A glycine just beyond the end of a helix marks the site considered here, on the KfrA N-terminal DNA-binding domain-containing protein from Aeromonadales. It begins a short loop whose backbone is available for hydrogen bonding, next to a largely hydrophobic patch. The binder is an antibody Fv. All structures and binding outcomes described here come from computational prediction rather than measurement.

The target sequence is: MSNQDIINAIHGLMREGKSITTASVKARLNGPVNMAQLLQLVSRYKQSPDSLPAADNPAPAAPETAGQQPELAARVAELEARVARLEQWLEQKR

The starting design is: VH: EVQLVQSGAEVKKPGESLKISCKGSGYISPKDAIGWVRQMPGKGLEWMGFIRPYYGTINYAPSFQGQVTISADKSISTAYLQWSSLKASDTAMYYCARAKLGIDSRRIESWGQGTLVTVSS VL: DIQMTQSPSSLSASVGDRVTITCRASQSVDDDLAWYQQKPGKAPKLLIYAASTLQSGVPSRFSGSGSGTDFTLTISSLQPEDFATYYCQQLYDPPYTFGQGTKVEIK

Predicted structure:
């Protein structure tokens, strides 16, 4: 289980508007979970939210609940995730 | 101190369309969500759904799915709530709300002043 | 969906009284619970977030407690400006449902 797997799970919860807890993050991870690592990372990013790295996986396709074309919404979400990563990196330089 | 300014009150007939707006007066970050809340006359608050303008993702409460459209224009920091065909039962006060949905805390940061929509048959 | 049930639906109280309003969730919402005050014709005003954290500018007579499914808003000494309707809201999992409200009236 990598740190990036946990970071990607946190971003998934943020995208969905769900609460970010060790339990909710664990529920989105596959395979064996290192609980000490999970607790440490969740605690770290709760204490320093601006230090959360960008996700490195593509956003899943948006469901047909969007008000616009689903294909376009998925493309927008992907582009916004890439921009968020760059903006976060620039803010870390402060 | 983000302020949300909503469009003015509307008086409509059943079957007409309507799009109301909620303009932010400051920065909209990736952690922000703009939610919509309905309050029917003399009734409580009902969560309708939200948009995350940075990501373009939308979530509807089940009873509002397919009944309204939530959207945003990031270039002017504005969220929208839209009906294609109004019903008399859509008569209500509609609030927009800026939520902070991050890792550290979750709260509604600010509310719009409300838009009264009256649909008379 | 997570159902939020407030109790009581209304109450009458005198200035200076201690007022307690409860909110029960149909499943755990951890501490992702907020309390609002609303006066007629106005947007709701945030009082408490994260179950017990007082919002800036809110008088200290307001306090929140609880976690999981059972939450309480307490007004330690009711003031004339506190006559309003109060709502809880969970922010744990969308849709972010509200309680049905509690109207606090004079006498």

Binder residues carry the prefix H: for the heavy chain or L: for the light chain, numbered sequentially along each, and unprefixed residues belong to the target. Each variant is built on, and compared with, the best design so far, called the working design.

At the outset, H:I103 in CDR-H3 rests against I10, M14, I20, Y45 and K46. From CDR-H2, H:R52 hydrogen-bonds to the M14 backbone. The loop from G17 to S19 is engaged by H:R106 and by the light chain, chiefly CDR-L3.

Taken together, H:L101N and L:Y96S appear to disfavor predicted binding strongly. H:L101, in CDR-H3, has no stable contact with the target, whereas L:Y96, in CDR-L3, hydrogen-bonds to the G17 backbone. Serine is probably too short to reach that far, but the variant cannot be docked reliably, and either substitution could be responsible.

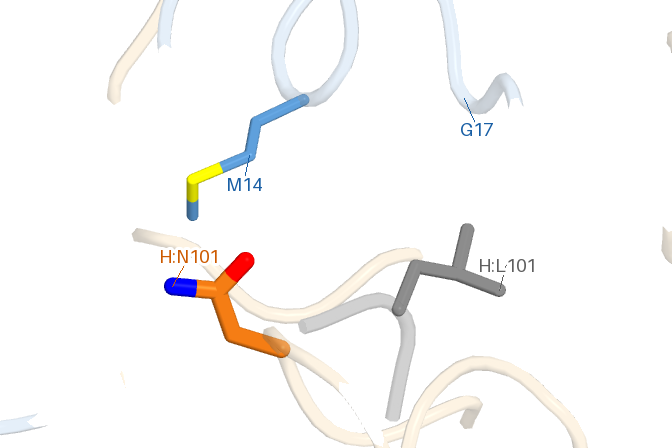
H:L101N is overlaid on the earlier pose near M14 and G17, with the old side chain gray, the new one orange and target residues blue. These views use one predicted model apiece and draw its polar contacts as dashes; the text goes by what most predictions agree on, which may be fewer bonds.

A first look at L:P94Q suggests that it greatly hurts predicted binding. The CDR-L3 proline lies against G17 and K18, and with glutamine the model finds no dependable binding mode. Proline offers a compact nonpolar surface and restrains the backbone, so its loss may both remove a contact and loosen the loop.

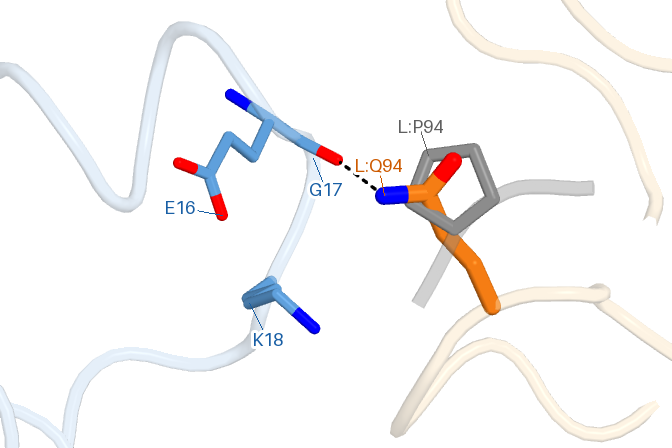
L:P94Q is shown with E16, G17 and K18.

Once H:Y54G and H:R106N are introduced, the Fv is predicted to become a much weaker binder. H:Y54, in CDR-H2, only grazes A84, while H:R106 hydrogen-bonds to the backbone of G17 and K18 and lies against S19. Asparagine lacks the reach of arginine, and glycine adds flexibility. Their effects cannot be separated here, and the placement of the variant is uncertain.

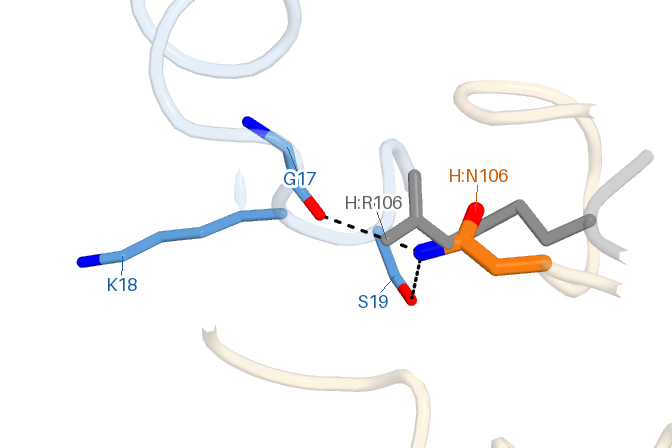
H:R106N is shown with G17, K18 and S19.

Incorporating H:Y54K and L:Y96D is expected to reduce affinity. The binder shifts, and neither new residue keeps a consistent contact with the target. The hydrogen bond from L:Y96 to G17 is lost, plausibly because aspartate is short and ordinarily cannot donate to a backbone carbonyl. The lysine may also contribute to the decline.

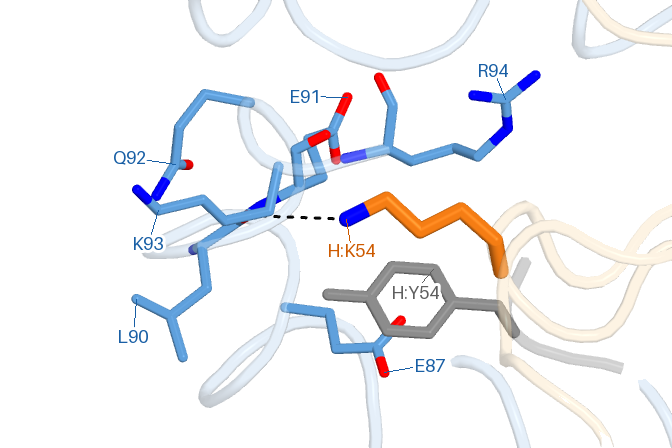
H:Y54K is shown near E87 and L90 to R94, with the old binder overlaid on the new pose.

Following H:P53N and H:Y54R, the target is predicted to be bound far worse than by the working design. No credible complex emerges, although H:P53 has no lasting contact and H:Y54 only a marginal one. The contacts therefore do not explain the result, which may reflect a change in the shape of CDR-H2.

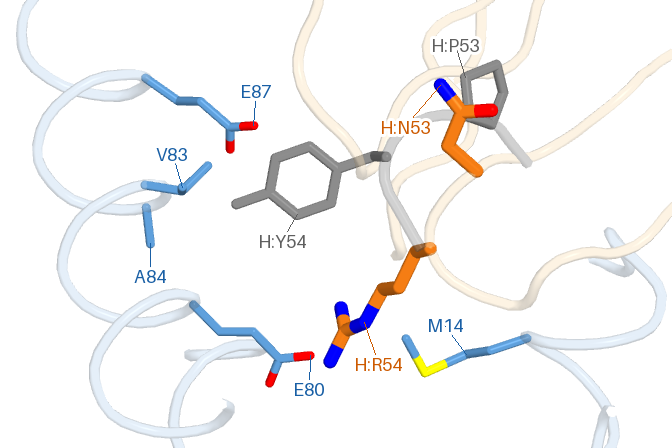
H:Y54R and H:P53N are shown with M14, E80, V83, A84 and E87.

The modelled affinity conferred by H:Y54A and H:R106Q trails that of the working design by a wide margin. Glutamine can donate hydrogen bonds, but it is shorter than arginine and uncharged, so it may be a poor replacement at G17 and K18. The binding mode is again unresolved, and the loss of the tyrosine ring confounds that interpretation.

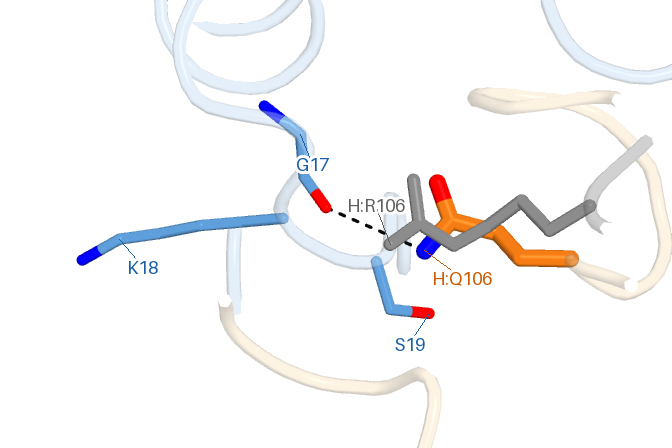
H:R106Q is shown with G17, K18 and S19.

Taken on its own, L:Y92H appears to favor binding in the prediction, and it is carried into the working design. Like tyrosine, histidine at this CDR-L3 position lies against S19 and pairs with it backbone to backbone. The differences arise elsewhere as the binder moves: H:Y55 gains packing against H11, and L:Y96 against G17, while L:D93 eases away from K18. The smaller ring may allow the Fv to seat more favorably.

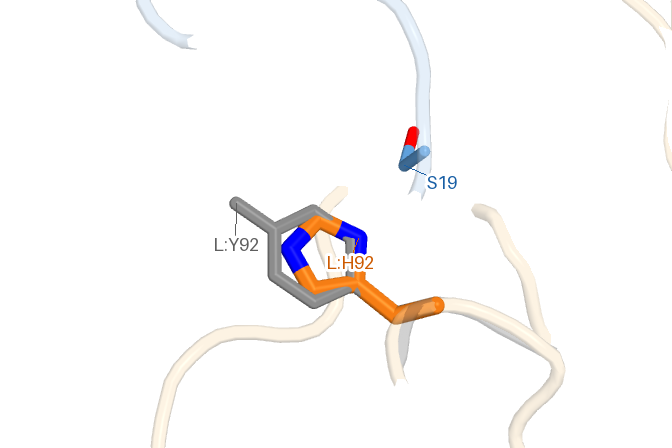
L:Y92H is shown with S19, with the old binder overlaid on the new pose.

On first inspection, H:T57S seems neutral for predicted binding, and it is not retained. In the working design this CDR-H2 threonine hydrogen-bonds to the R15 backbone. Serine keeps the bond and also settles against R15 in a shifted pose. Both residues carry a hydroxyl, which suggests that the methyl group of threonine is dispensable.

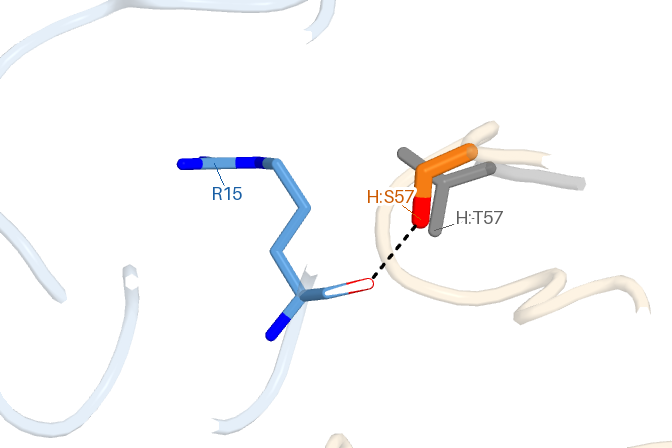
H:T57S is shown with R15.

With L:D93S and L:P94D in place, the binder is expected to become far weaker. L:D93 only brushes K18 and S19, whereas L:P94 sits against G17 and K18, and the variant has no well-defined position on the target. Removing the proline is the likelier cause, since its replacement alone was costly earlier, though the serine is not tested separately.

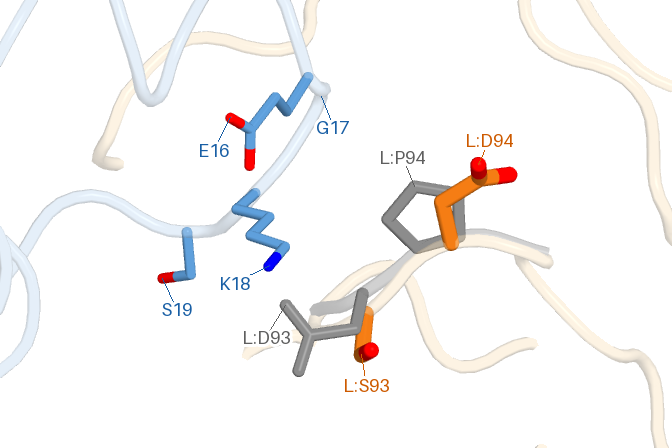
L:P94D and L:D93S are overlaid on the earlier pose with E16, G17, K18 and S19.

Incorporating H:P30T and L:H92L is predicted to reduce affinity sharply. Locally, little seems amiss: threonine in CDR-H1 makes fuller contact with M14 than proline did, and leucine preserves both the backbone bond and the packing at S19. As the pose changes, however, H:R52 stops packing against M14 and R15. That loss may outweigh the local gain, but it cannot be assigned to either substitution.

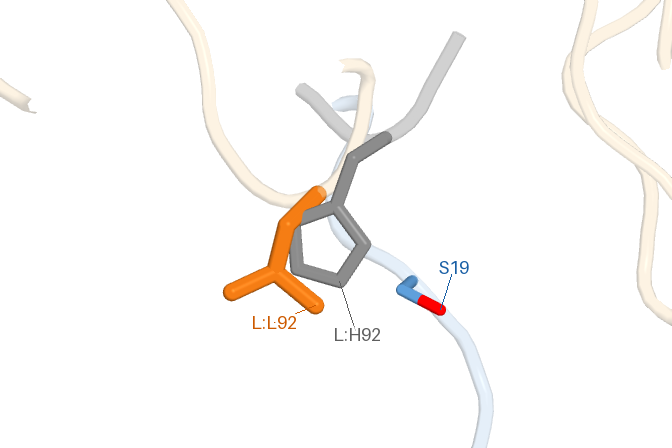
L:H92L is shown with S19.

Following H:R52K and H:K100F, the target is expected to be bound better than by the working design, and both substitutions are adopted. Lysine, another long cationic donor, keeps the bond to the M14 backbone and the packing against M14 and R15. Position H:100, in CDR-H3, makes no persistent target contact with either side chain. In the adjusted pose H:I103 reaches P49, while L:Y96 loses its packing against G17. Phenylalanine might act indirectly by shaping CDR-H3, but the gain belongs to the pair.

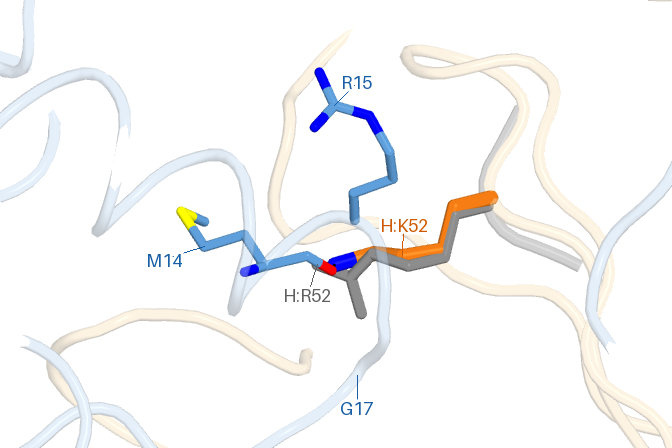
H:R52K is shown with M14, R15 and G17.

The predicted affinity conferred by H:Y54R falls far short of that of the working design. The tyrosine now makes only glancing contact with the target's A54, yet replacing it alone leaves no trustworthy pose. So slight a contact does not account for this, and the ring may instead support the binder's own loops. The result also cautions against blaming the partner substitutions in earlier variants that changed H:Y54.

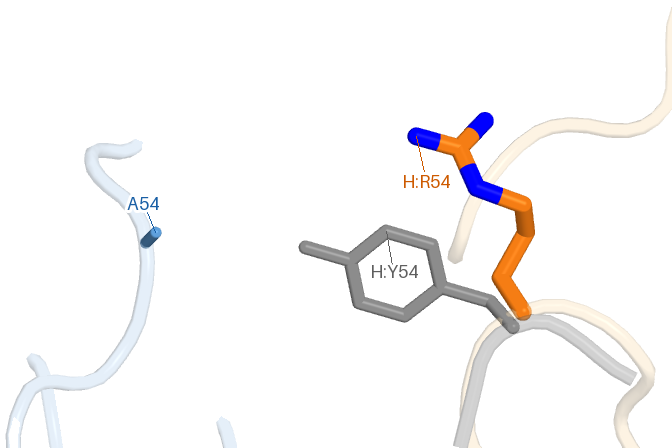
H:Y54R is overlaid on the earlier pose near the target's A54.

Taken as a pair, H:P30V and L:D93E appear to disfavor modelled binding. Valine lies against M14, as proline does in the working design, and the longer glutamate only skims G17 and K18. The accompanying shift restores the packing of L:Y96 against G17 but separates H:I103 from P49. This reverses the exchange seen with H:R52K and H:K100F, hinting that the P49 contact is the more valuable.

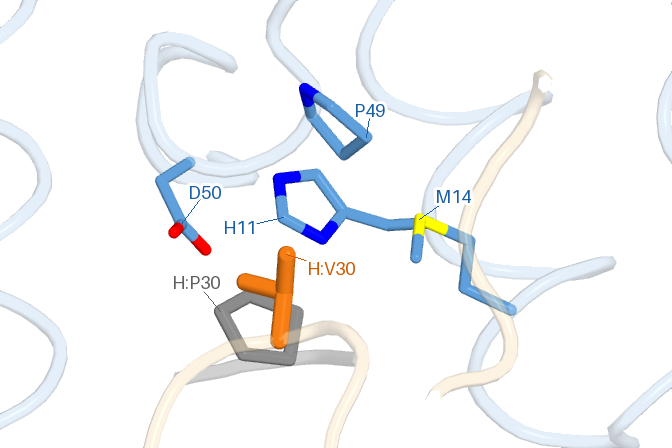
H:P30V is shown with H11, M14, P49 and D50, with the old binder overlaid on the new pose.

An initial assessment of H:Y54F with H:R106G indicates severe harm to predicted binding. Phenylalanine makes scant contact with H11, and glycine gives up the arginine's hold on G17, K18 and S19. The binder moves so that H:S29 hydrogen-bonds to D50, and H:K31 forms a salt bridge with D50 and contacts P49. Meanwhile H:I103 leaves I10, I20 and Y45. The new peripheral contacts apparently cannot make up for those lost at the center.

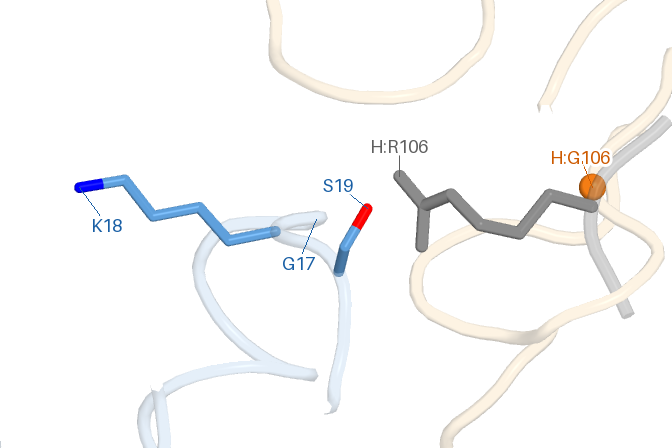
H:R106G is shown with G17, K18 and S19.

Once H:R106N is introduced by itself, the Fv becomes a weaker binder in the prediction. Asparagine still bonds to the G17 backbone but no longer engages K18 or S19. H:S29 gains a hydrogen bond to D50 and H:D104 a salt bridge with K46, while H:T57 loses its bond to R15 and H:I103 withdraws from I10 and I20. The similar drift with glycine suggests that the long arginine helps keep CDR-H3 seated on the hydrophobic patch.

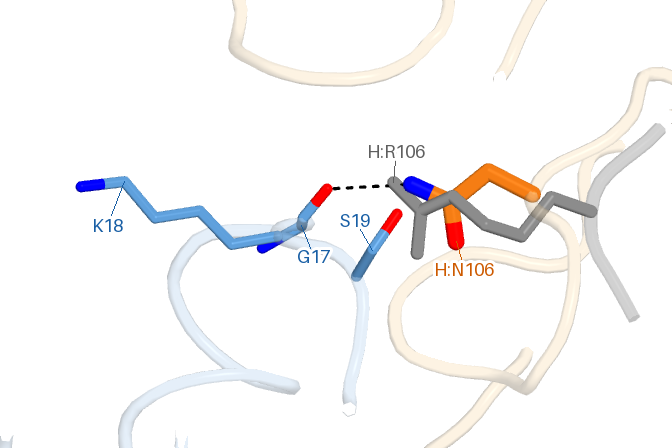
H:R106N is shown beside the loop residues G17, K18 and S19.

Incorporating H:T57S and H:I103F is expected to boost affinity, and both enter the working design. Serine reproduces the contacts of threonine with R15. Phenylalanine keeps those of isoleucine with I10, I20, Y45, K46 and P49, and adds M14. The pose shifts, costing H:D104 its packing against P49 and H:R106 its bond to K18. Because H:T57S was neutral in an earlier background, the broad aromatic ring is the likelier source of the gain, although it is not tested alone.

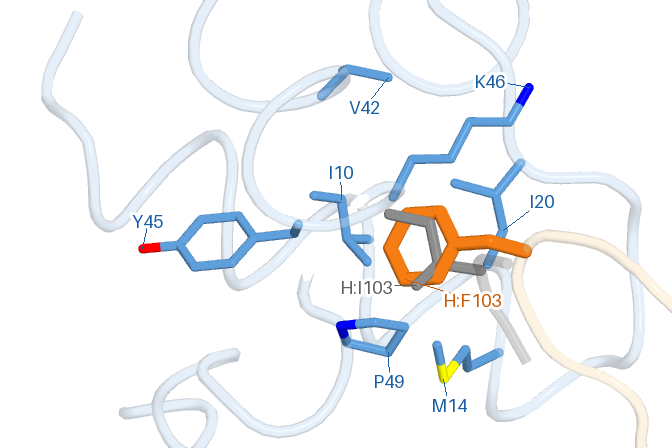
H:I103F is shown with I10, M14, I20, V42, Y45, K46 and P49, with the old binder overlaid on the new pose.

Following H:Y27H, the target is predicted to be bound about as well as by the working design, which stays unchanged. Neither ring at this CDR-H1 position makes sustained contact with the target, so the neutral result is unsurprising despite a shift in pose.

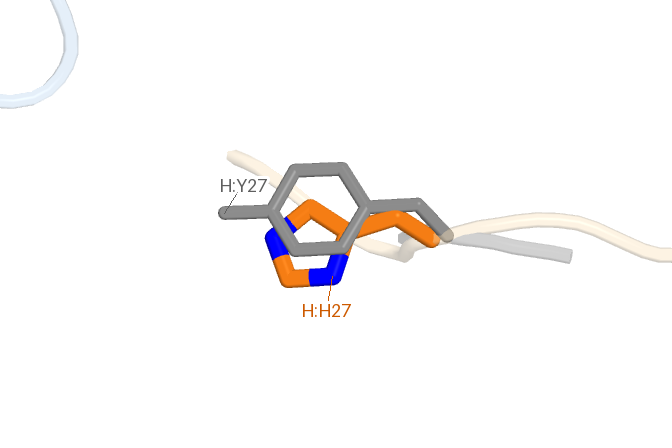
H:Y27H is shown with the old binder overlaid on the new pose, with no target residue close enough to be drawn.

The best design overall carries H:R52K, H:T57S, H:K100F, H:I103F and L:Y92H. It is predicted to bind far better than the starting design, and its interface is modelled with confidence.

Its sequence is: VH: EVQLVQSGAEVKKPGESLKISCKGSGYISPKDAIGWVRQMPGKGLEWMGFIKPYYGSINYAPSFQGQVTISADKSISTAYLQWSSLKASDTAMYYCARAFLGFDSRRIESWGQGTLVTVSS VL: DIQMTQSPSSLSASVGDRVTITCRASQSVDDDLAWYQQKPGKAPKLLIYAASTLQSGVPSRFSGSGSGTDFTLTISSLQPEDFATYYCQQLHDPPYTFGQGTKVEIK

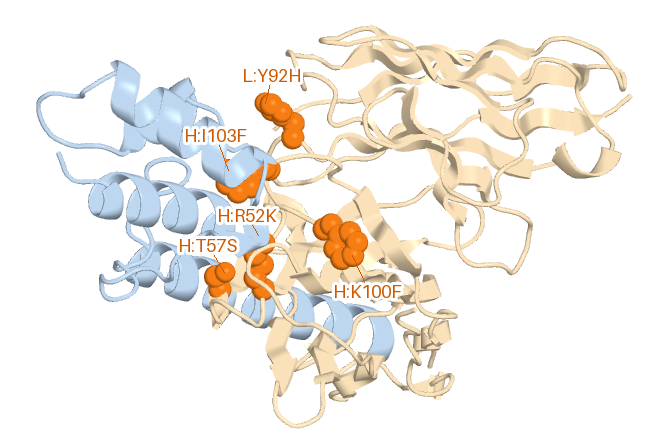
The final complex is shown with the target pale blue, the binder pale orange and the side chains that differ from the start as orange spheres.

For this target, the predictions favor a large hydrophobic side chain at H:103, with phenylalanine spanning the patch formed by I10, M14, I20, Y45, K46 and P49. Along the helix end, they favor a long cationic donor at H:52 for the M14 backbone and a small hydroxyl residue at H:57 for the R15 backbone, with the tyrosine at H:55 covering H11, M14 and R15. At the glycine loop, they favor arginine at H:106 and tyrosine at L:96 to reach the G17 backbone, proline at L:94 against G17 and K18, and histidine at L:92 beside S19.

The same predictions argue against shortening H:R106, replacing L:P94, or trading the hydrophobic patch for polar contacts near D50. Changes to L:Y96 and H:P30 also fare poorly, though they are tested only in pairs. Sparse contact is no assurance that a position is free to vary: every variant that replaces H:Y54 is predicted to bind worse.